The target is phosphate import ATP-binding protein PstB 3 from Thermodesulfobacteriota.

Target sequence: MTLNRLWENIPEAHLSGKVEMKLNGQFRDIHDRSVSPSNLRRLVGTVFQKPNPLPMSIFRNVAFPLKLSGEKDKRLVARKVEEVLRKAYLWDEVKDRLTHSALALSGGQQQRLCIARSLILEPEVLLLDEPTSSLDEKAAEVIEELILHLKKRITILAVSHYLDQVKRIADRVVQFSEGKMKST

Starting minibinder sequence: QRLSPGDIVIAVRLRSKKGKLPEELYEFVEELVEELSEEAKNGKIKLSPEEMRKLIVRRIREFLERRLSR

Computed backbone of the complex, before any changes:
Amino acid sequence: MTLNRLWENIPEAHLSGKVEMKLNGQFRDIHDRSVSPSNLRRLVGTVFQKPNPLPMSIFRNVAFPLKLSGEKDKRLVARKVEEVLRKAYLWDEVKDRLTHSALALSGGQQQRLCIARSLILEPEVLLLDEPTSSLDEKAAEVIEELILHLKKRITILAVSHYLDQVKRIADRVVQFSEGKMKST
Amino acid sequence: QRLSPGDIVIAVRLRSKKGKLPEELYEFVEELVEELSEEAKNGKIKLSPEEMRKLIVRRIREFLERRLSR
Repeated sequence: MTLNRLWENIPEAHLSGKVEMKLNGQFRDIHDRSVSPSNLRRLVGTVFQKPNPLPMSIFRNVAFPLKLSGEKDKRLVARKVEEVLRKAYLWDEVKDRLTHSALALSGGQQQRLCIARSLILEPEVLLLDEPTSSLDEKAAEVIEELILHLKKRITILAVSHYLDQVKRIADRVVQFSEGKMKST
Repeated sequence: QRLSPGDIVIAVRLRSKKGKLPEELYEFVEELVEELSEEAKNGKIKLSPEEMRKLIVRRIREFLERRLSR
């Protein structure tokens, strides 16, 4: 349950190579229809049910996708990190401890950190896989407000089993229920 | 109506009416859920709620990958 789910066995050594297809571990995946994990990450940001911060600092967690994409400009990285932490409603809580471990954050803070990380490459779609199910009610409410703010800039698809929450945040809803489909 | 533990609700939030992606995504999700509901009803698939959710998410990611890589 690491970033490797999006990268599919992409070691750092592959990122330095001249063969882009090997960056995907793709001796088996050299189909043109197969989008590289890097490209998918640029287009679709994914946030999972359980917060999955890396065992590194808050700053490094959020910057990690930019580092993997080859960005070397430290000032640009720092500016983008601050920007997405603000978008995730986390900047003011962590701005004085960006070098501290992300693992020390609360579950709600860790989830917002994961959201910030998913936003830093400016994806076209944010896919949220039960983003609040591991959080208490107060932390979940913050995530709901965050989603309502982000919807103005990005297409969001959230999967959840909390109908009341979904109705508060959604423009459109599709419900799967034991062999029954519903939409509104 | 109260959801049972096996229910899955999918919310789509649309950024803008420009371009076709949000509507295409919604239509795909509707079709996917209808397909999976029929297969579950017919006994063609038997998945736990967790497995169903992961399948739905995977199918959506596959759709987006194809659509956005054009």

Every structure and every effect on binding described here is computed by a predictive model, and none is measured.

The first design carries p.Val12Leu, in the binder's strand, and is predicted to bind better than the starting sequence. Valine already lies against target Leu157 and forms backbone hydrogen bonds with target Asp171 and Arg172. Leucine preserves all of this and adds packing against Arg172, suggesting that the site has room for a longer hydrophobic side chain. This design becomes the parent, the best so far, on which further mutations are made.

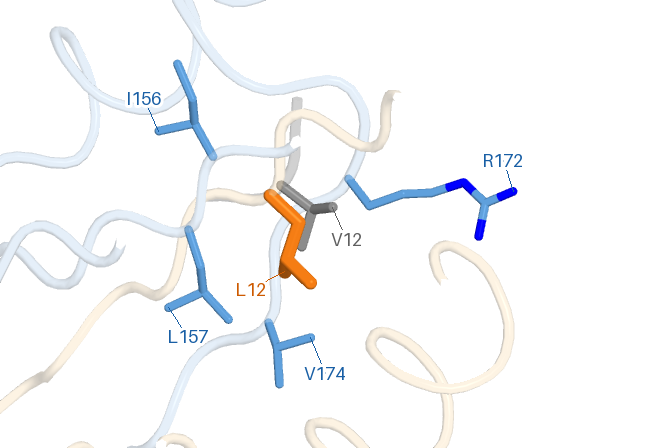
The p.Val12Leu site with target Ile156, Leu157, Arg172 and Val174, showing the old side chain in gray, the new one in orange and target residues in blue. In every panel, a dashed line is a polar contact in that particular model; the discussion ignores those that don't recur across predictions.

At the neighbouring strand position, p.Ala11Ile is expected to hurt. Alanine sits against target Val166, Ile169 and Ala170, with its backbone bonded to Ala158. Isoleucine keeps these contacts and also presses against Ala158, but binder Val9 loses touch with target Leu163. The branched side chain probably crowds a space that a methyl group fills adequately, and alanine stays.

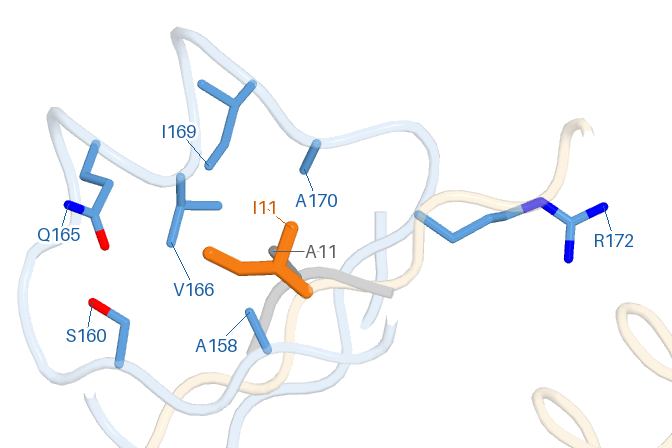
The p.Ala11Ile site with target Ala158, Val166, Ile169 and Ala170.

In the loop after the strand, p.Arg15Pro is predicted to be neutral. Arginine contacts target Lys151 and Lys152 and hydrogen-bonds to Lys152 and Thr155. Proline, which has no hydrogen to donate, gives up those bonds and rests against target Ile154 and Thr155. Either the bonds contribute little or new contacts, including some from the binder's first helix, offset them. The parent is unchanged.

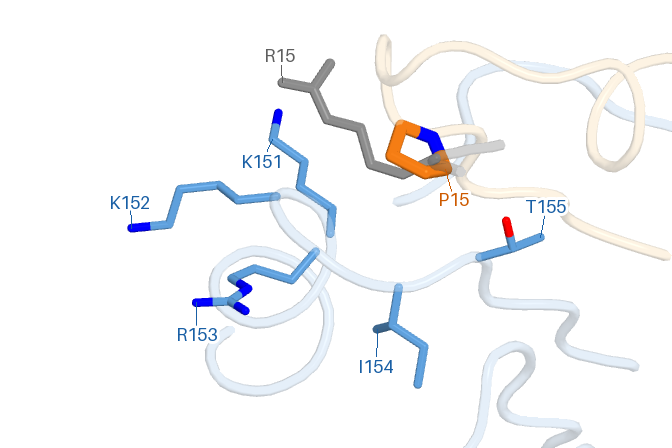
The p.Arg15Pro site with target Lys151, Lys152, Ile154 and Thr155.

The mutation p.Glu23Tyr, in the first helix, gives a predicted loss and is dropped. Glutamate forms a salt bridge with target Arg172, whereas tyrosine finds no lasting partner. Losing the complementary charge is the likely cause.

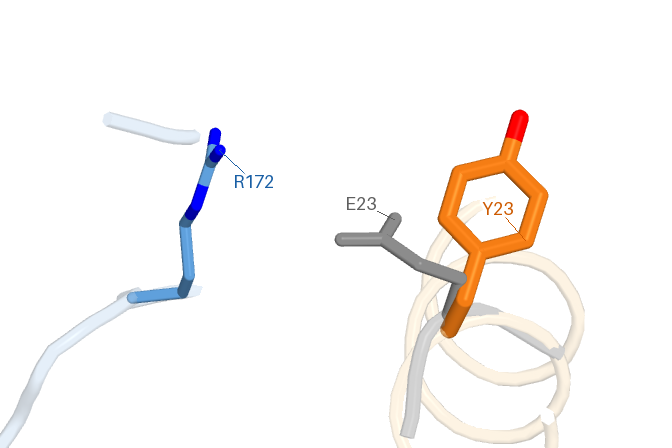
The p.Glu23Tyr site with target Arg172.

With p.Arg15Leu, predicted binding is about level with the parent's. Leucine trades the contacts with target Lys151 and Lys152 for Arg153 and Ile154, while its backbone still bonds to Thr155. Since arginine, proline and leucine fare alike, this loop position appears tolerant of very different chemistry. Arginine is retained.

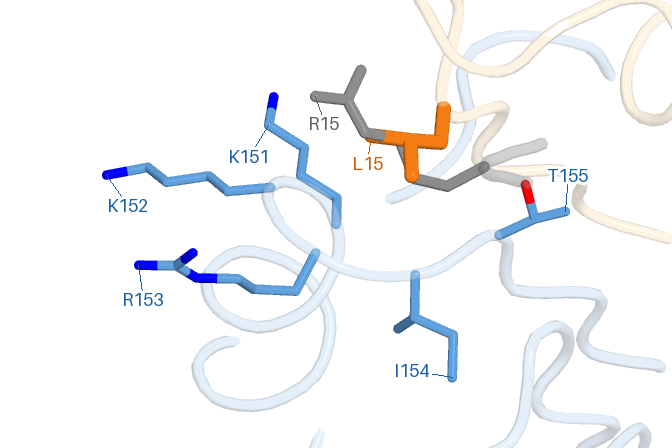
The p.Arg15Leu site with target Lys151, Lys152, Arg153, Ile154 and Thr155.

The design bearing p.Leu12Ala is inferior by the score. The backbone bonds to target Asp171 and Arg172 survive, but alanine is too short to reach Leu157 or lie against Arg172. Both valine and alanine fall behind leucine, which implies that hydrophobic bulk here adds something beyond strand pairing. Leucine remains.

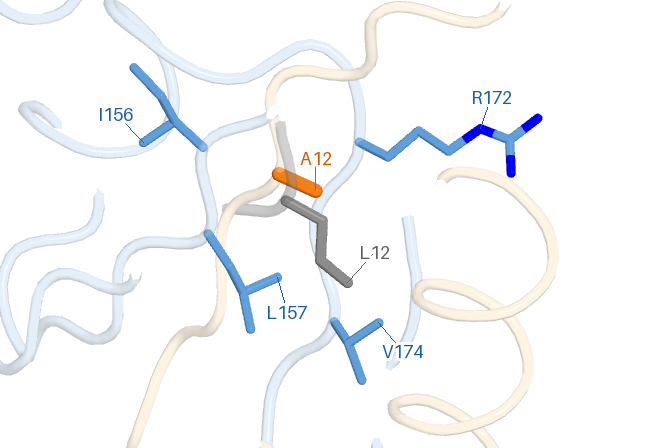
The p.Leu12Ala site with target Ile156, Leu157, Arg172 and Val174.

In the first helix, p.Ser37Val is predicted to be deleterious. Serine touches target Phe176, and valine extends that contact to Gly179, Lys180 and Met181. Elsewhere, binder Arg15 parts from target Lys151, and binder Leu68 from target Glu124. The local contacts do not explain the result, although valine's modest helix propensity could contribute. Serine is kept.

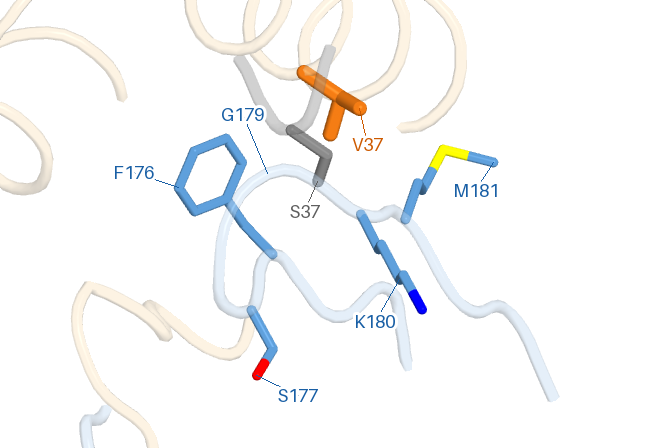
The p.Ser37Val site with target Phe176, Gly179, Lys180 and Met181.

Near the end of the second helix, p.Ser69Gln is expected to make little difference. Neither side chain engages the target consistently, so an exchange of polar residues presumably goes unnoticed at the interface. It is not carried forward.

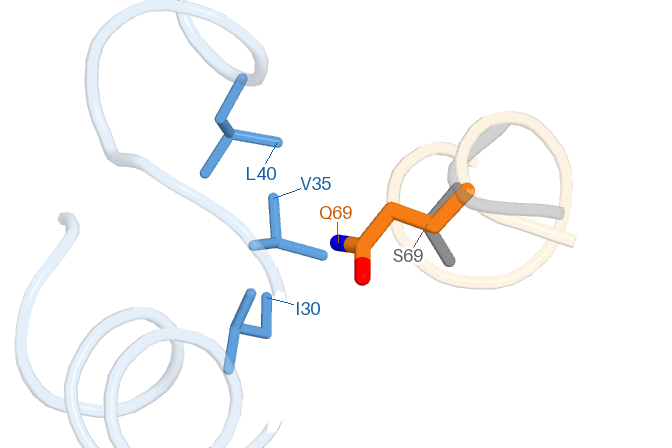
The p.Ser69Gln site with target Ile30, Val35 and Leu40, the old binder laid onto the new pose.

The strand mutation p.Val9Leu yields a predicted gain. Valine contacts target Leu163 and Val166 while its backbone pairs with Ser160. Leucine maintains these interactions and also reaches His161 and Gln175, so it probably covers this partly hydrophobic patch more fully. The design, now p.Val9Leu/p.Val12Leu, becomes the parent.

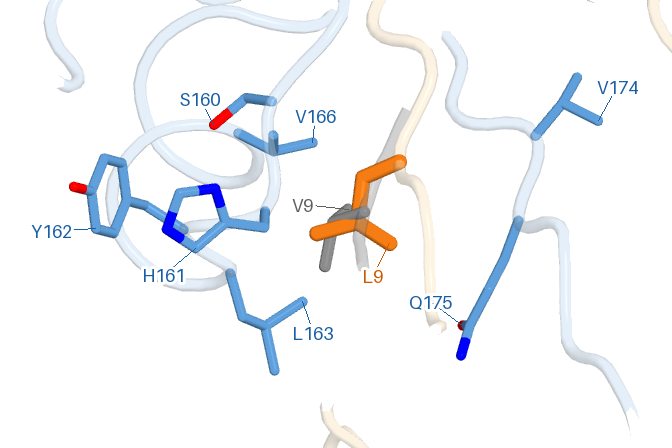
The p.Val9Leu site with target Ser160, His161, Leu163, Val166 and Gln175.

A charge reversal in the second helix, p.Glu65Lys, is predicted to be neutral. Glutamate only grazes target Leu40, while lysine settles against it, and binder Leu9 loses its contact with target His161. The sign of the charge seems to matter little here, and glutamate stays.

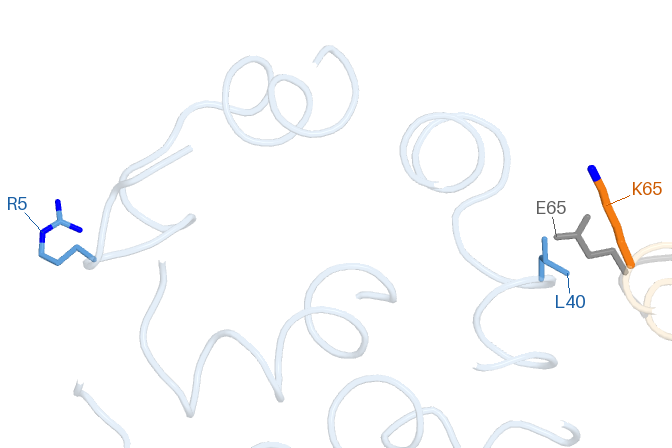
The p.Glu65Lys site with target Arg5 and Leu40.

Just beyond the strand, p.Leu14His is predicted to be beneficial. Leucine contributes only a backbone hydrogen bond to target Asp171. Histidine retains it and both touches and hydrogen-bonds to target Thr155, plausibly because its ring offers polar atoms that leucine lacks. The surroundings shift too: binder Arg13 gains contact with target Ile156 and is no longer near the like charge of Lys151, although binder Leu12 slips away from target Leu157. The benefit may therefore reflect the whole rearrangement. This design is the new parent.

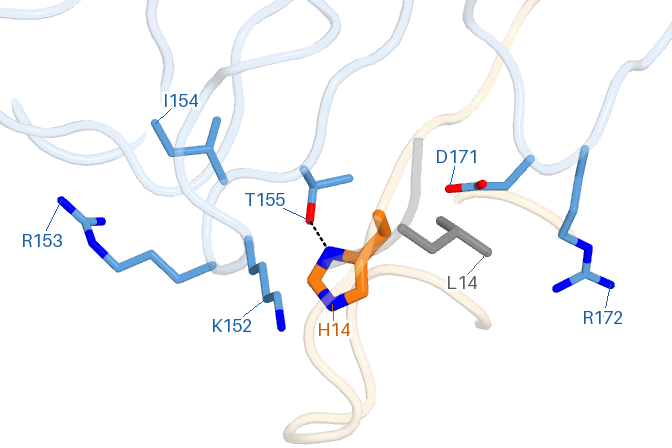
The p.Leu14His site with target Lys152, Thr155, Asp171 and Arg172.

In the second helix, p.Arg53Gln causes a large predicted loss and is discarded. Arginine forms a salt bridge with target Asp129, hydrogen-bonds to Gln49 and lies along Glu130 and Val159. Glutamine preserves the packing and bonds to Asp129, Glu130 and His161, but carries no charge. Binder Arg13 also loses its hold on target Leu148 and Ile156. Neutral hydrogen bonds appear to be a poor substitute for a cation at this acidic patch.

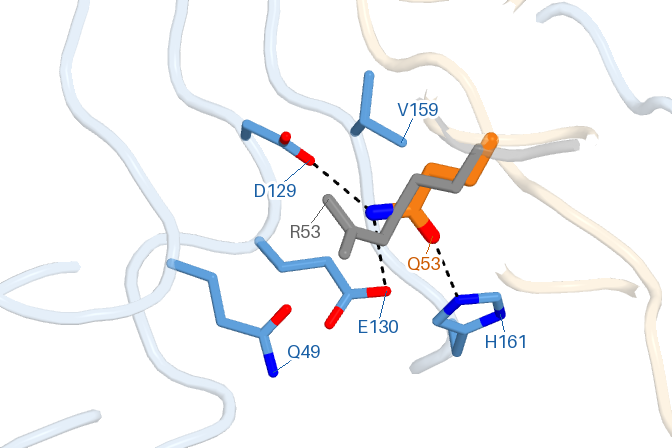
The p.Arg53Gln site with target Gln49, Asp129, Glu130, Val159 and His161.

The design with p.Asp7Arg, in the loop before the strand, is predicted to bind worse and is set aside. Aspartate hydrogen-bonds to target Gln175 and contacts Ser177, whereas arginine merely brushes these and nearby residues. The bond between binder His14 and target Thr155 also disappears. Arginine seems unable to reproduce the anchoring of the short carboxylate.

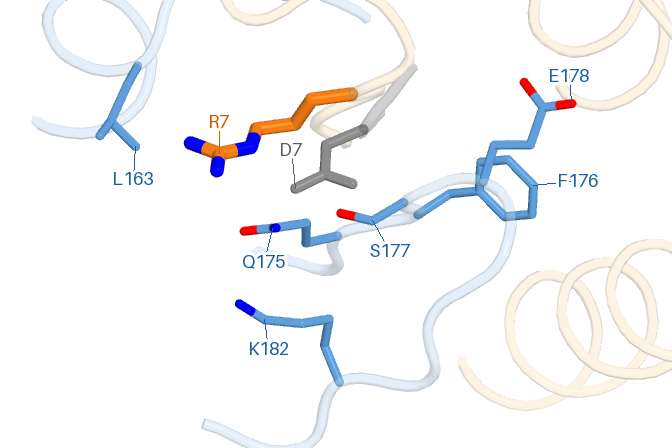
The p.Asp7Arg site with target Gln175, Phe176, Ser177 and Lys182.

At the same position, p.Asp7Ser is expected to hurt severely. Serine likewise loses the bond to target Gln175 and makes only glancing contacts, while binder Ala11 and Arg13 part from target Ile169 and Leu148, respectively. Because a small neutral residue also falls short, arginine's size and charge cannot be the whole explanation, and the missing aspartate interaction is the likelier common cause. Aspartate is retained.

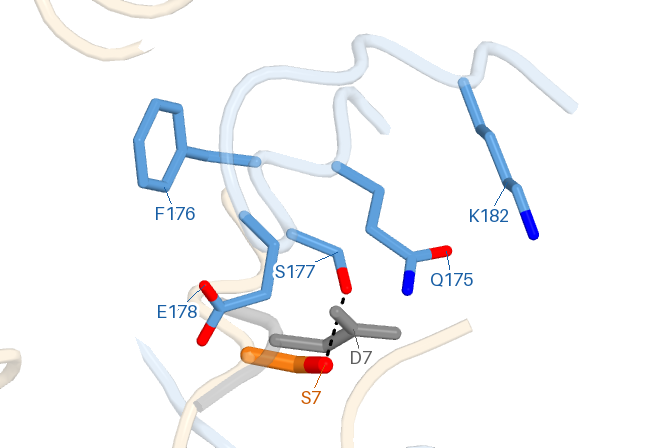
The p.Asp7Ser site with target Gln175, Phe176, Ser177 and Lys182.

The second-helix mutation p.Arg61Ser is markedly inferior by the score and is not adopted. Arginine lies against target Leu127, which serine scarcely reaches. Arginine makes no salt bridge to the target here, so its value may lie in its long aliphatic stem covering a hydrophobic surface. The loss of the bond from binder His14 to target Thr155 may add to the cost.

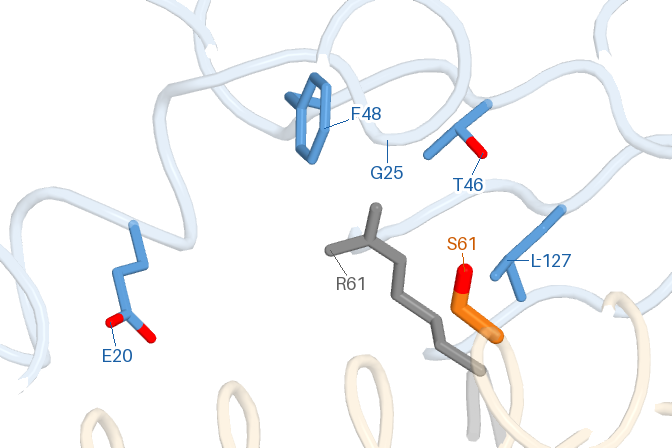
The p.Arg61Ser site with target Thr46, Phe48 and Leu127.

In the amino-terminal loop, p.Leu3Glu is predicted to bind far worse, leaving the parent in place. Leucine nestles against target Leu163, but glutamate hardly meets it, and binder Arg13 again loses target Leu148 and Ile156. A carboxylate is probably ill suited to this hydrophobic partner.

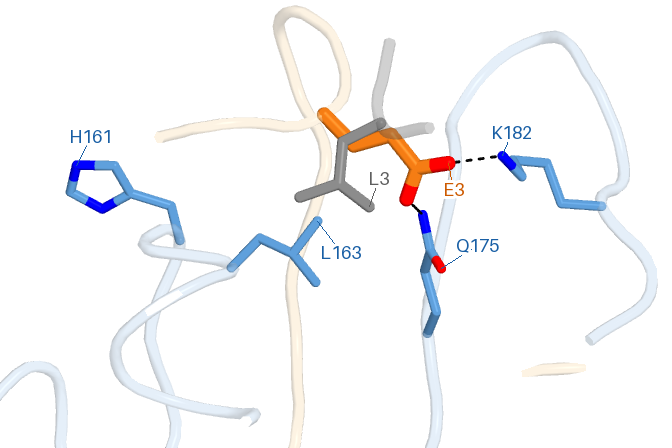
The p.Leu3Glu site with target His161, Leu163, Gln175 and Lys182.

The best design overall is p.Val9Leu/p.Val12Leu/p.Leu14His, which has a confidently modelled interface and is predicted to bind far better than the starting minibinder.

Final sequence: QRLSPGDILIALRHRSKKGKLPEELYEFVEELVEELSEEAKNGKIKLSPEEMRKLIVRRIREFLERRLSR

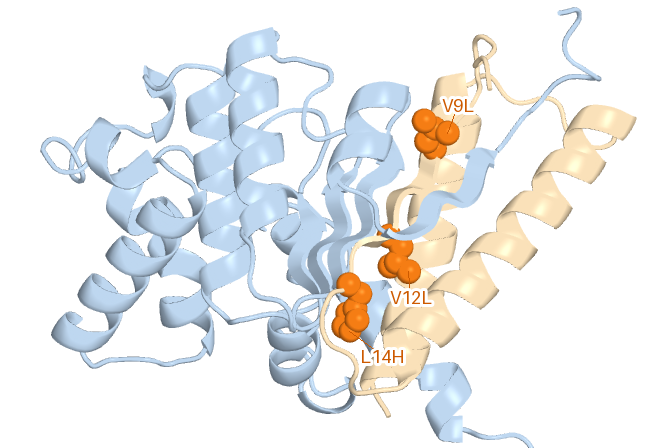
The final complex, with the target in pale blue, the binder in pale orange and the side chains that differ from the start as orange spheres.

The predictions favor a binder whose strand, residues 8 to 13, pairs through its backbone with two target segments, Ile156 to Ser160 and Asp171 to Phe176. Along it, they favor leucine at positions 9 and 12 and a small alanine at 11, followed by histidine at 14 to meet target Thr155. The binder's helices cover target Leu157, Val174 and Phe176 with largely hydrophobic residues, most of which remain untested.

Around this core, the modelled interface prefers binder Arg53 opposite target Asp129, binder Glu23 opposite target Arg172, and binder Asp7 bonded to target Gln175. It also prefers a hydrophobic residue at position 3 for target Leu163 and a long side chain at 61 for target Leu127. Binder positions 15, 65 and 69 tolerate the substitutions tried. The changes to avoid are removing the paired charges, replacing Asp7, shortening residue 12 or 61, placing an acid at 3, and introducing β-branched side chains at 11 or 37, where additional contacts come with worse predicted binding.